Client: I have a 68-residue minibinder and its target, a transcription regulator Rua1 C-terminal domain-containing protein from Agaricomycetes.

The target sequence, possibly a single domain, is: MRRASLFNHSKHPGGICNPPRDPRDLYTPRFVKGKGRSKIGLCPICIESPLRGGRGQKLWLSTKFSAFNYHMQFAHGVSATTGRPFSPPLSYRTSNRRHALKLERSEILEGRCHKCKKWVPVESIKDCEVKVKELFWWKHAATCHQGSQVPGDDDFYEQDDVFRCLEELGL

The starting design is: GELTPPEEEAQFRFLLRRLVHALRVILEGSDVSSDEEFAELQVRQARKFLKSPAQQRRFRRYLERLMQ

Predicted structure:
Amino acid sequence: MRRASLFNHSKHPGGICNPPRDPRDLYTPRFVKGKGRSKIGLCPICIESPLRGGRGQKLWLSTKFSAFNYHMQFAHGVSATTGRPFSPPLSYRTSNRRHALKLERSEILEGRCHKCKKWVPVESIKDCEVKVKELFWWKHAATCHQGSQVPGDDDFYEQDDVFRCLEELGL
Amino acid sequence: GELTPPEEEAQFRFLLRRLVHALRVILEGSDVSSDEEFAELQVRQARKFLKSPAQQRRFRRYLERLMQ
């Protein structure tokens, strides 16, 4: 049975257990409450500690409407299609914006998409602070990638040296 | 080619998010007893993808900050 990360033997967060689609699924809420229009799901990332990528916070969001989906894809960069993080750019470059308007960047960072092969902005053209700097790349990925992943993506999930290290420690 | 500092920063941010989540997936169901042990395993896994010693030190410092 899949365990909540740091909450082994800890207080149940509430709701009904909801299994992930597969072992690598970071998207599907592990716990849900309610039915129909009131159905909500617990963000499986926010509940984790910062060390494990989360916020240490119970965050329940509507799964009937777009709130849960928007949060998973654009606060955490997790694909609704694959349940995994969006693939990163293959490569990076800086482009000059010769006719940038007031409050716009004169240079913009671009990433190369593995699927469409185009250079896509990875930041806002406006020179202002944003909460999630990766947001513009994730919005591109959410519509473009359609489940496609960069070559070598599975290497991140191989249980090679880490698994042996866990066995040596008795974990 | 050689990345500029802003390009290196972006590359690190994207890789960082993937590394943190990937280890969480690998270790789901395991009984890692301390944050220090978990952080050390993250550093070991990251060596597969962070080729420079500077990036590895930066990743370790990032994890240490999260454990404060």

How does it sit?

Consultant: All structures and outcomes here are computed predictions, with no measurements behind them. The binder has three helices. The first runs from the target's Y92, past W137 and F156, to L26. The second lies against the target's F156, V162 and L166, and joins the third around target L51.

Client: The first step is F49M. In helix 2, F49 rests against the target's D155 and F156. What happens?

Consultant: It is predicted to be damaging. Methionine still meets target F156 but loses D155, and binder L19 also loses touch with F156. A flexible chain probably supports this cluster less well than a ring.

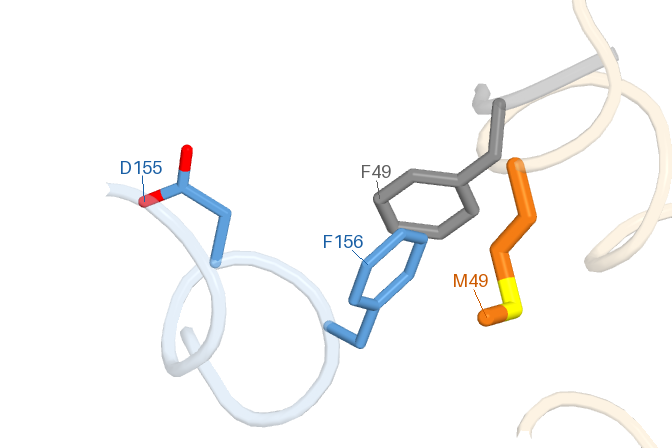
F49M beside target D155 and F156, with the old side chain gray, the new one orange and target residues blue. The close-ups each come from a single predicted structure, whose polar contacts are dashed; the text counts only contacts that most of the models share.

Client: What about F14R? In helix 1, F14 sits among the target's P88, P89, Y92, V122, E134 and W137.

Consultant: The calculation strongly disfavors it and finds no reliable bound arrangement. Burying a charge in this largely nonpolar pocket is probably costly, even with target E134 nearby.

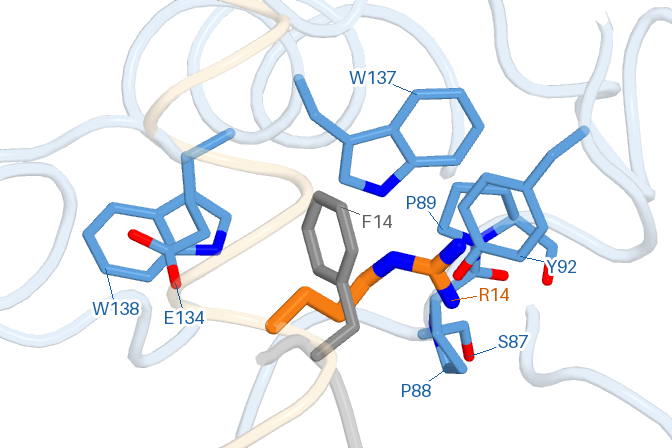
F14R laid onto the earlier design's pose, with target P88, P89, Y92, E134 and W137.

Client: And D35Y? D35, early in helix 2, touches target L51.

Consultant: That is far inferior by the score. The binder's placement becomes uncertain, so there are no new contacts to interpret. Tyrosine may be too bulky here, or the negative charge may matter near target R52.

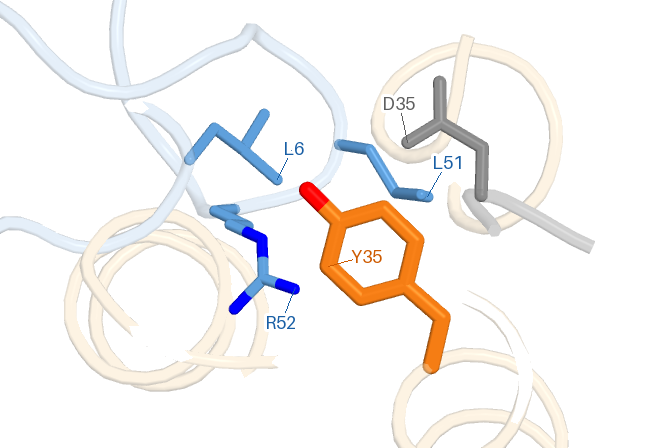
D35Y overlaid on the earlier design's pose, with target L6, L51 and R52.

Client: E28P changes a loop residue that only grazes the target's R3 and R30. How does it fare?

Consultant: It is predicted to be tolerated, with no clear gain, so it is not kept. Proline makes no lasting target contact, while binder R24 picks up target R52. The glutamate apparently contributes little.

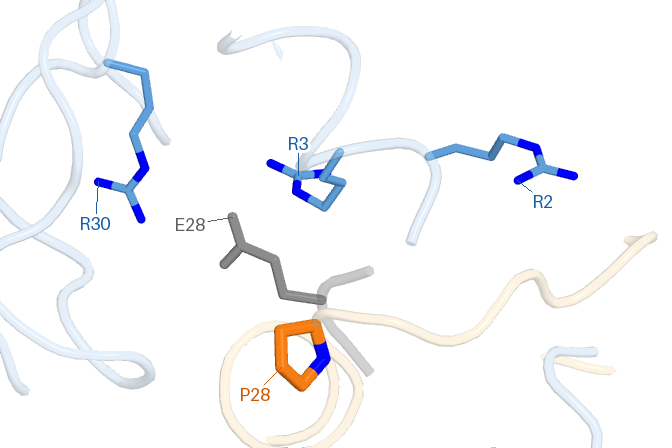
E28P near target R2, R3 and R30.

Client: F49I returns to the phenylalanine against target D155 and F156. What does isoleucine do?

Consultant: It is disfavored by the calculation. Like methionine, it keeps target F156 and loses D155. Binder Q45 also loses its hydrogen bond to the target backbone, and binder V20 and L63 part from target R52 and L51, respectively. Both replacements suggest that the ring's shape matters beyond being nonpolar.

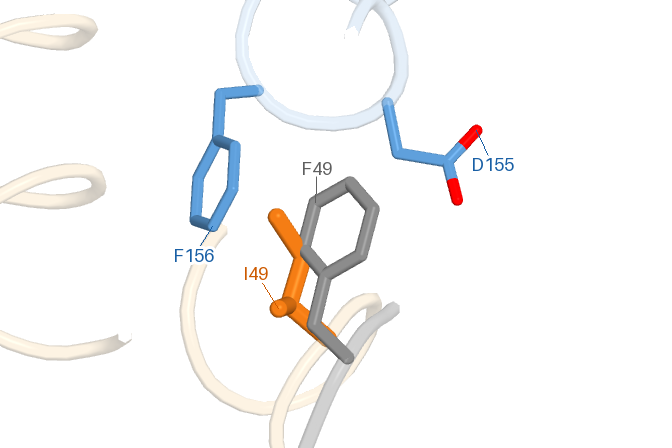
F49I beside target D155 and F156.

Client: How about E37P, in helix 2, where the glutamate hardly reaches target L171?

Consultant: The variant is inferior by the score. Proline has no persistent target contact, and although binder R24 gains target R52, binder Q45 loses its hydrogen bond to the backbone of target F156. Proline lacks a backbone amide hydrogen and may disturb the helix.

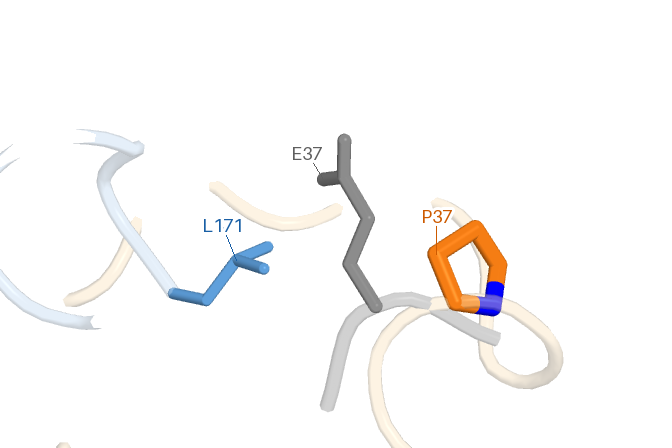
E37P near target L171.

Client: In helix 1, Q11 leans on target Y92. What comes of Q11M?

Consultant: It is predicted to be severely damaging, and no dependable complex emerges. Glutamine's modest contact does not explain so large an effect.

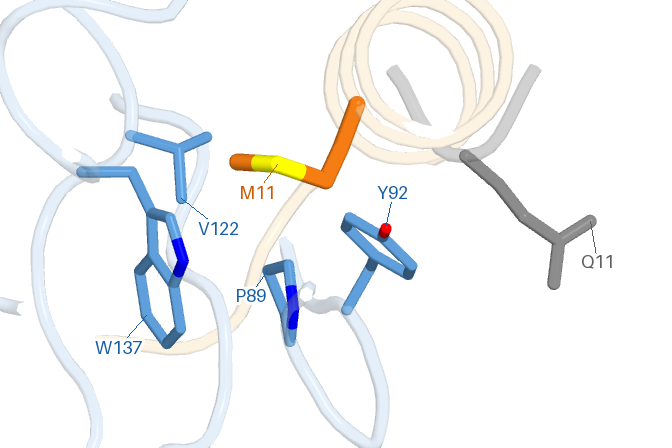
Q11M placed on the earlier design's pose, with target P89, Y92, V122 and W137.

Client: And A39D? This alanine in helix 2 lies against target L51.

Consultant: It is heavily disfavored by the calculation, which cannot place the binder with confidence. Aspartate likely pushes a charge against the leucine, where a small nonpolar group fits. The starting design remains the best design so far.

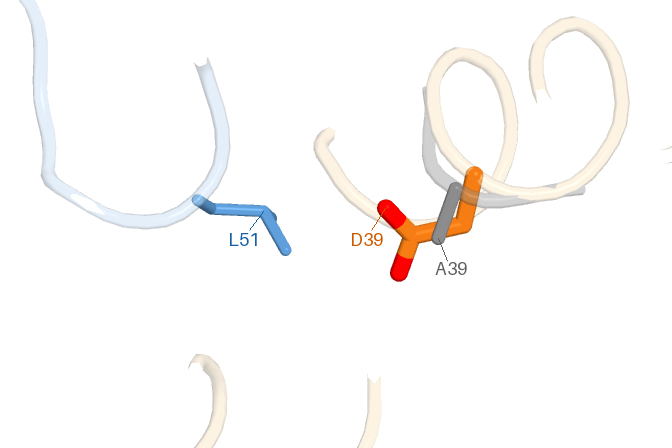
A39D beside target L51.

Client: The next step is E37I, again at the glutamate that just brushes target L171.

Consultant: This is far superior by the score and becomes the best design so far. I37 settles against target L171, and binder D35 gains a salt bridge to target R52, though binder Q45 loses its hydrogen bond to the target backbone. Isoleucine plausibly offers a nonpolar contact that neither glutamate nor proline supplies.

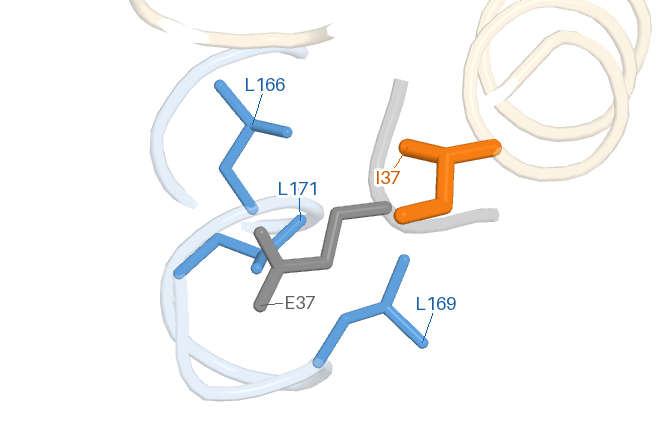
E37I with target L166, L169 and L171.

Client: With E37I carried forward, what does R24H do? Binder R24 touches target I45, forms a salt bridge with target E48 and hydrogen-bonds to the backbone of target P44.

Consultant: The score is essentially level, so arginine stays. Histidine touches the target's L6, F7 and E48 and hydrogen-bonds to its R52 backbone, while binder R17 loses packing with target E134. The new contacts may roughly repay the old.

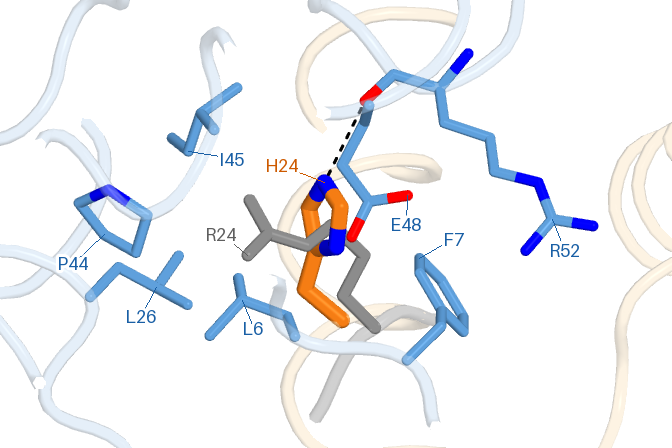
R24H among target L6, F7, P44, I45, E48 and R52.

Client: What of L23W, where the helix 1 leucine meets target V162?

Consultant: The calculation disfavors it by a wide margin. Tryptophan still meets V162, and binder R13 gains a salt bridge to target E134. However, binder V20 and D35 lose their contacts with target R52, and binder Q45 loses target V162. The large ring may wedge the surfaces apart.

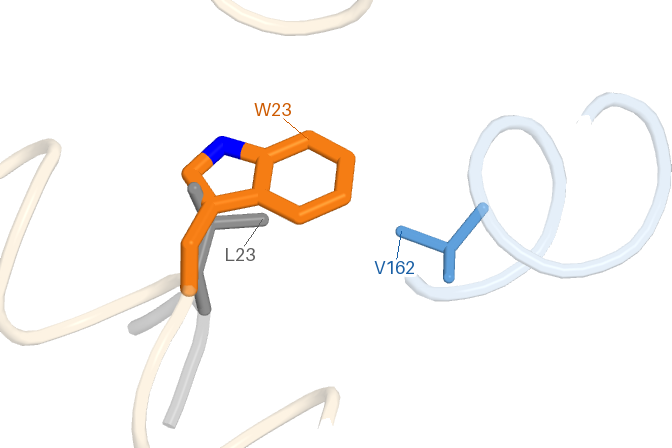
L23W beside target V162.

Client: K48, in helix 2, hydrogen-bonds to the backbone of target D155. How does K48R compare?

Consultant: It is predicted to be tolerated, without enough change to be kept. Arginine trades that bond for packing against target E158 and a salt bridge to target D161, and binder A10 gains target L109. Either positive residue seems to suit this acidic stretch.

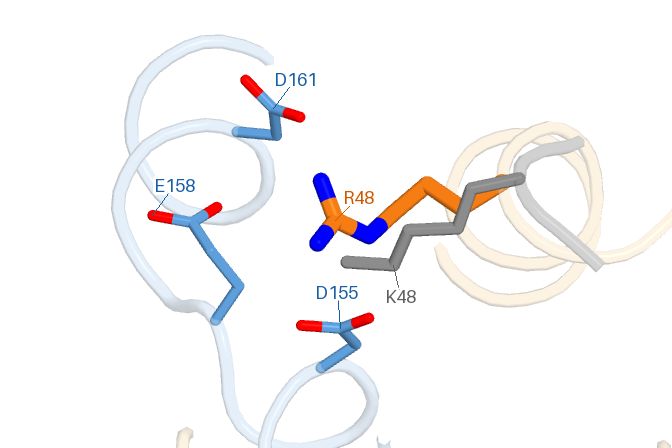
K48R with target D155, E158 and D161.

Client: And F38V? That helix 2 ring lies on the target's L51 and R52.

Consultant: The calculation has no real preference, and F38 stays. Valine reaches the same partners. Binder Q42 and Q45 gain hydrogen bonds to the target backbone, perhaps offsetting losses that include the salt bridge from binder D35 to target R52. A ring appears optional here.

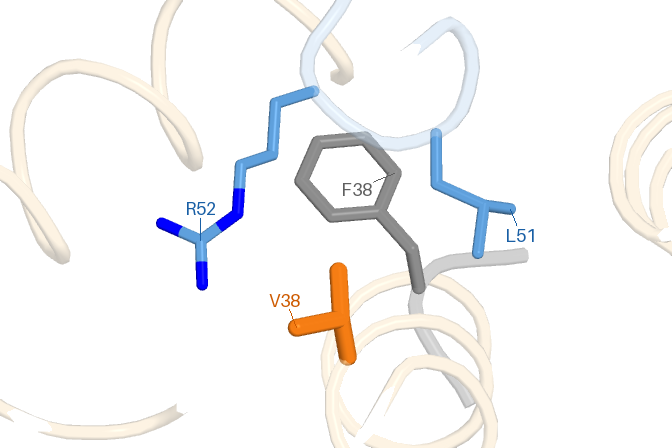
F38V against target L51 and R52.

Client: What about R18V? In helix 1, R18 contacts the target's P85, F156 and Y157, with a hydrogen bond to that tyrosine and a salt bridge to target D153.

Consultant: The replacement is predicted to be highly damaging, leaving no trustworthy bound model. Valine is short and uncharged, so it presumably can neither span this site nor replace the polar bonds.

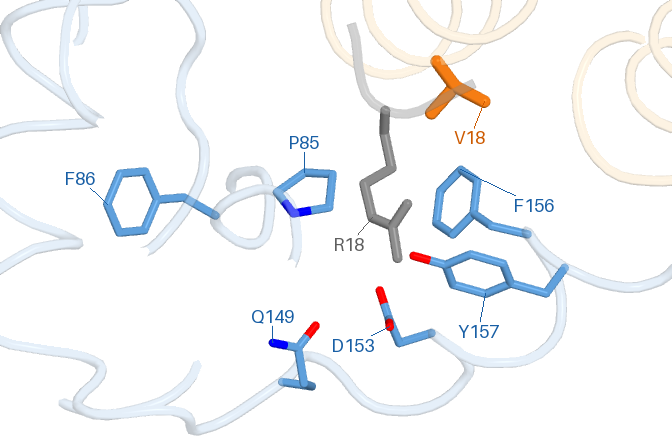
R18V superimposed on the earlier design's pose, with target P85, D153, F156 and Y157.

Client: S34D alters a loop serine in only slight contact with target R52. What follows?

Consultant: It is about equal by the score and is not carried forward. D34 hydrogen-bonds to target R52, and binder H21 gains target V78. That bond uses the aspartate's backbone, which may be why the added charge brings little.

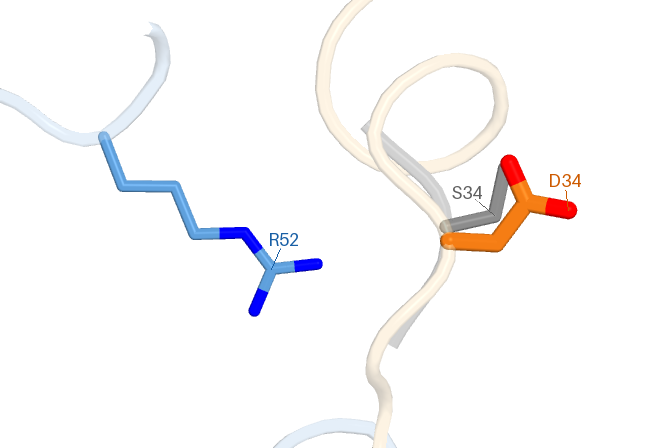
S34D near target R52.

Client: And L16H? In helix 1, L16 has no consistent contact with the target.

Consultant: It is predicted to be advantageous and gives the best design so far. Histidine hydrogen-bonds to the backbone of target L51. Binder R13 gains a salt bridge to target E134 and binder F14 reaches target W138, while binder R24 loses packing with target E48. The benefit may come from giving an idle position a polar partner.

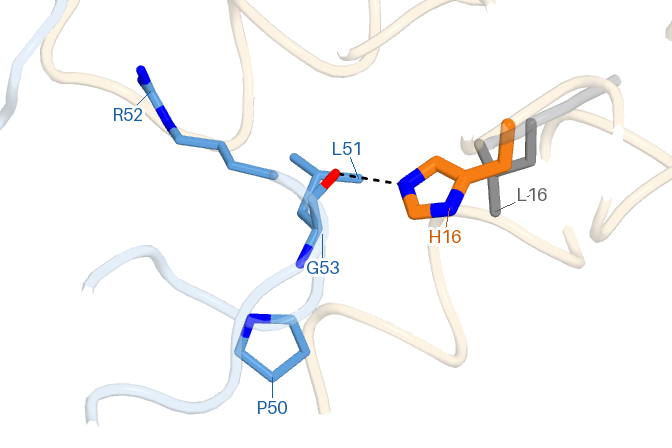
L16H with target P50, L51, R52 and G53.

Client: Which design ranks highest overall?

Consultant: The one carrying E37I and L16H. It is far superior to the start by the score, and its interface is predicted with confidence.

Its sequence is: GELTPPEEEAQFRFLHRRLVHALRVILEGSDVSSDEIFAELQVRQARKFLKSPAQQRRFRRYLERLMQ

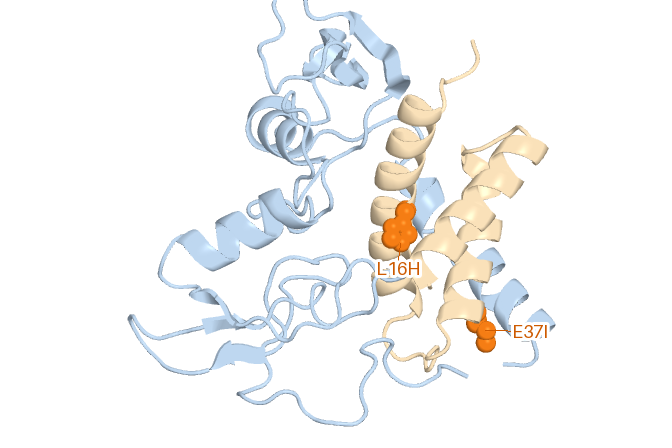
The whole final complex, with the target pale blue, the binder pale orange and the side chains from L16H and E37I as orange spheres.

Client: So what does this target want from a binder?

Consultant: On binder helix 1, the predictions favor an aromatic F14 in the pocket around target Y92 and W137, a long, positive R18 reaching target D153, and a hydrogen-bonding histidine at 16. On helix 2, they favor nonpolar I37 against target L171, the ring of F49 against target D155 and F156, and acidic D35 and small A39 near target L51 and R52. Binder positions 24, 28, 34, 38 and 48 accept the replacements tried, with no clear gain.

The predictions argue against arginine at binder position 14, aspartate at 39, valine at 18, bulky aromatics at 23 or 35, proline at 37 and removing the ring at 49. They also prefer glutamine to methionine at 11, for reasons the contacts leave open.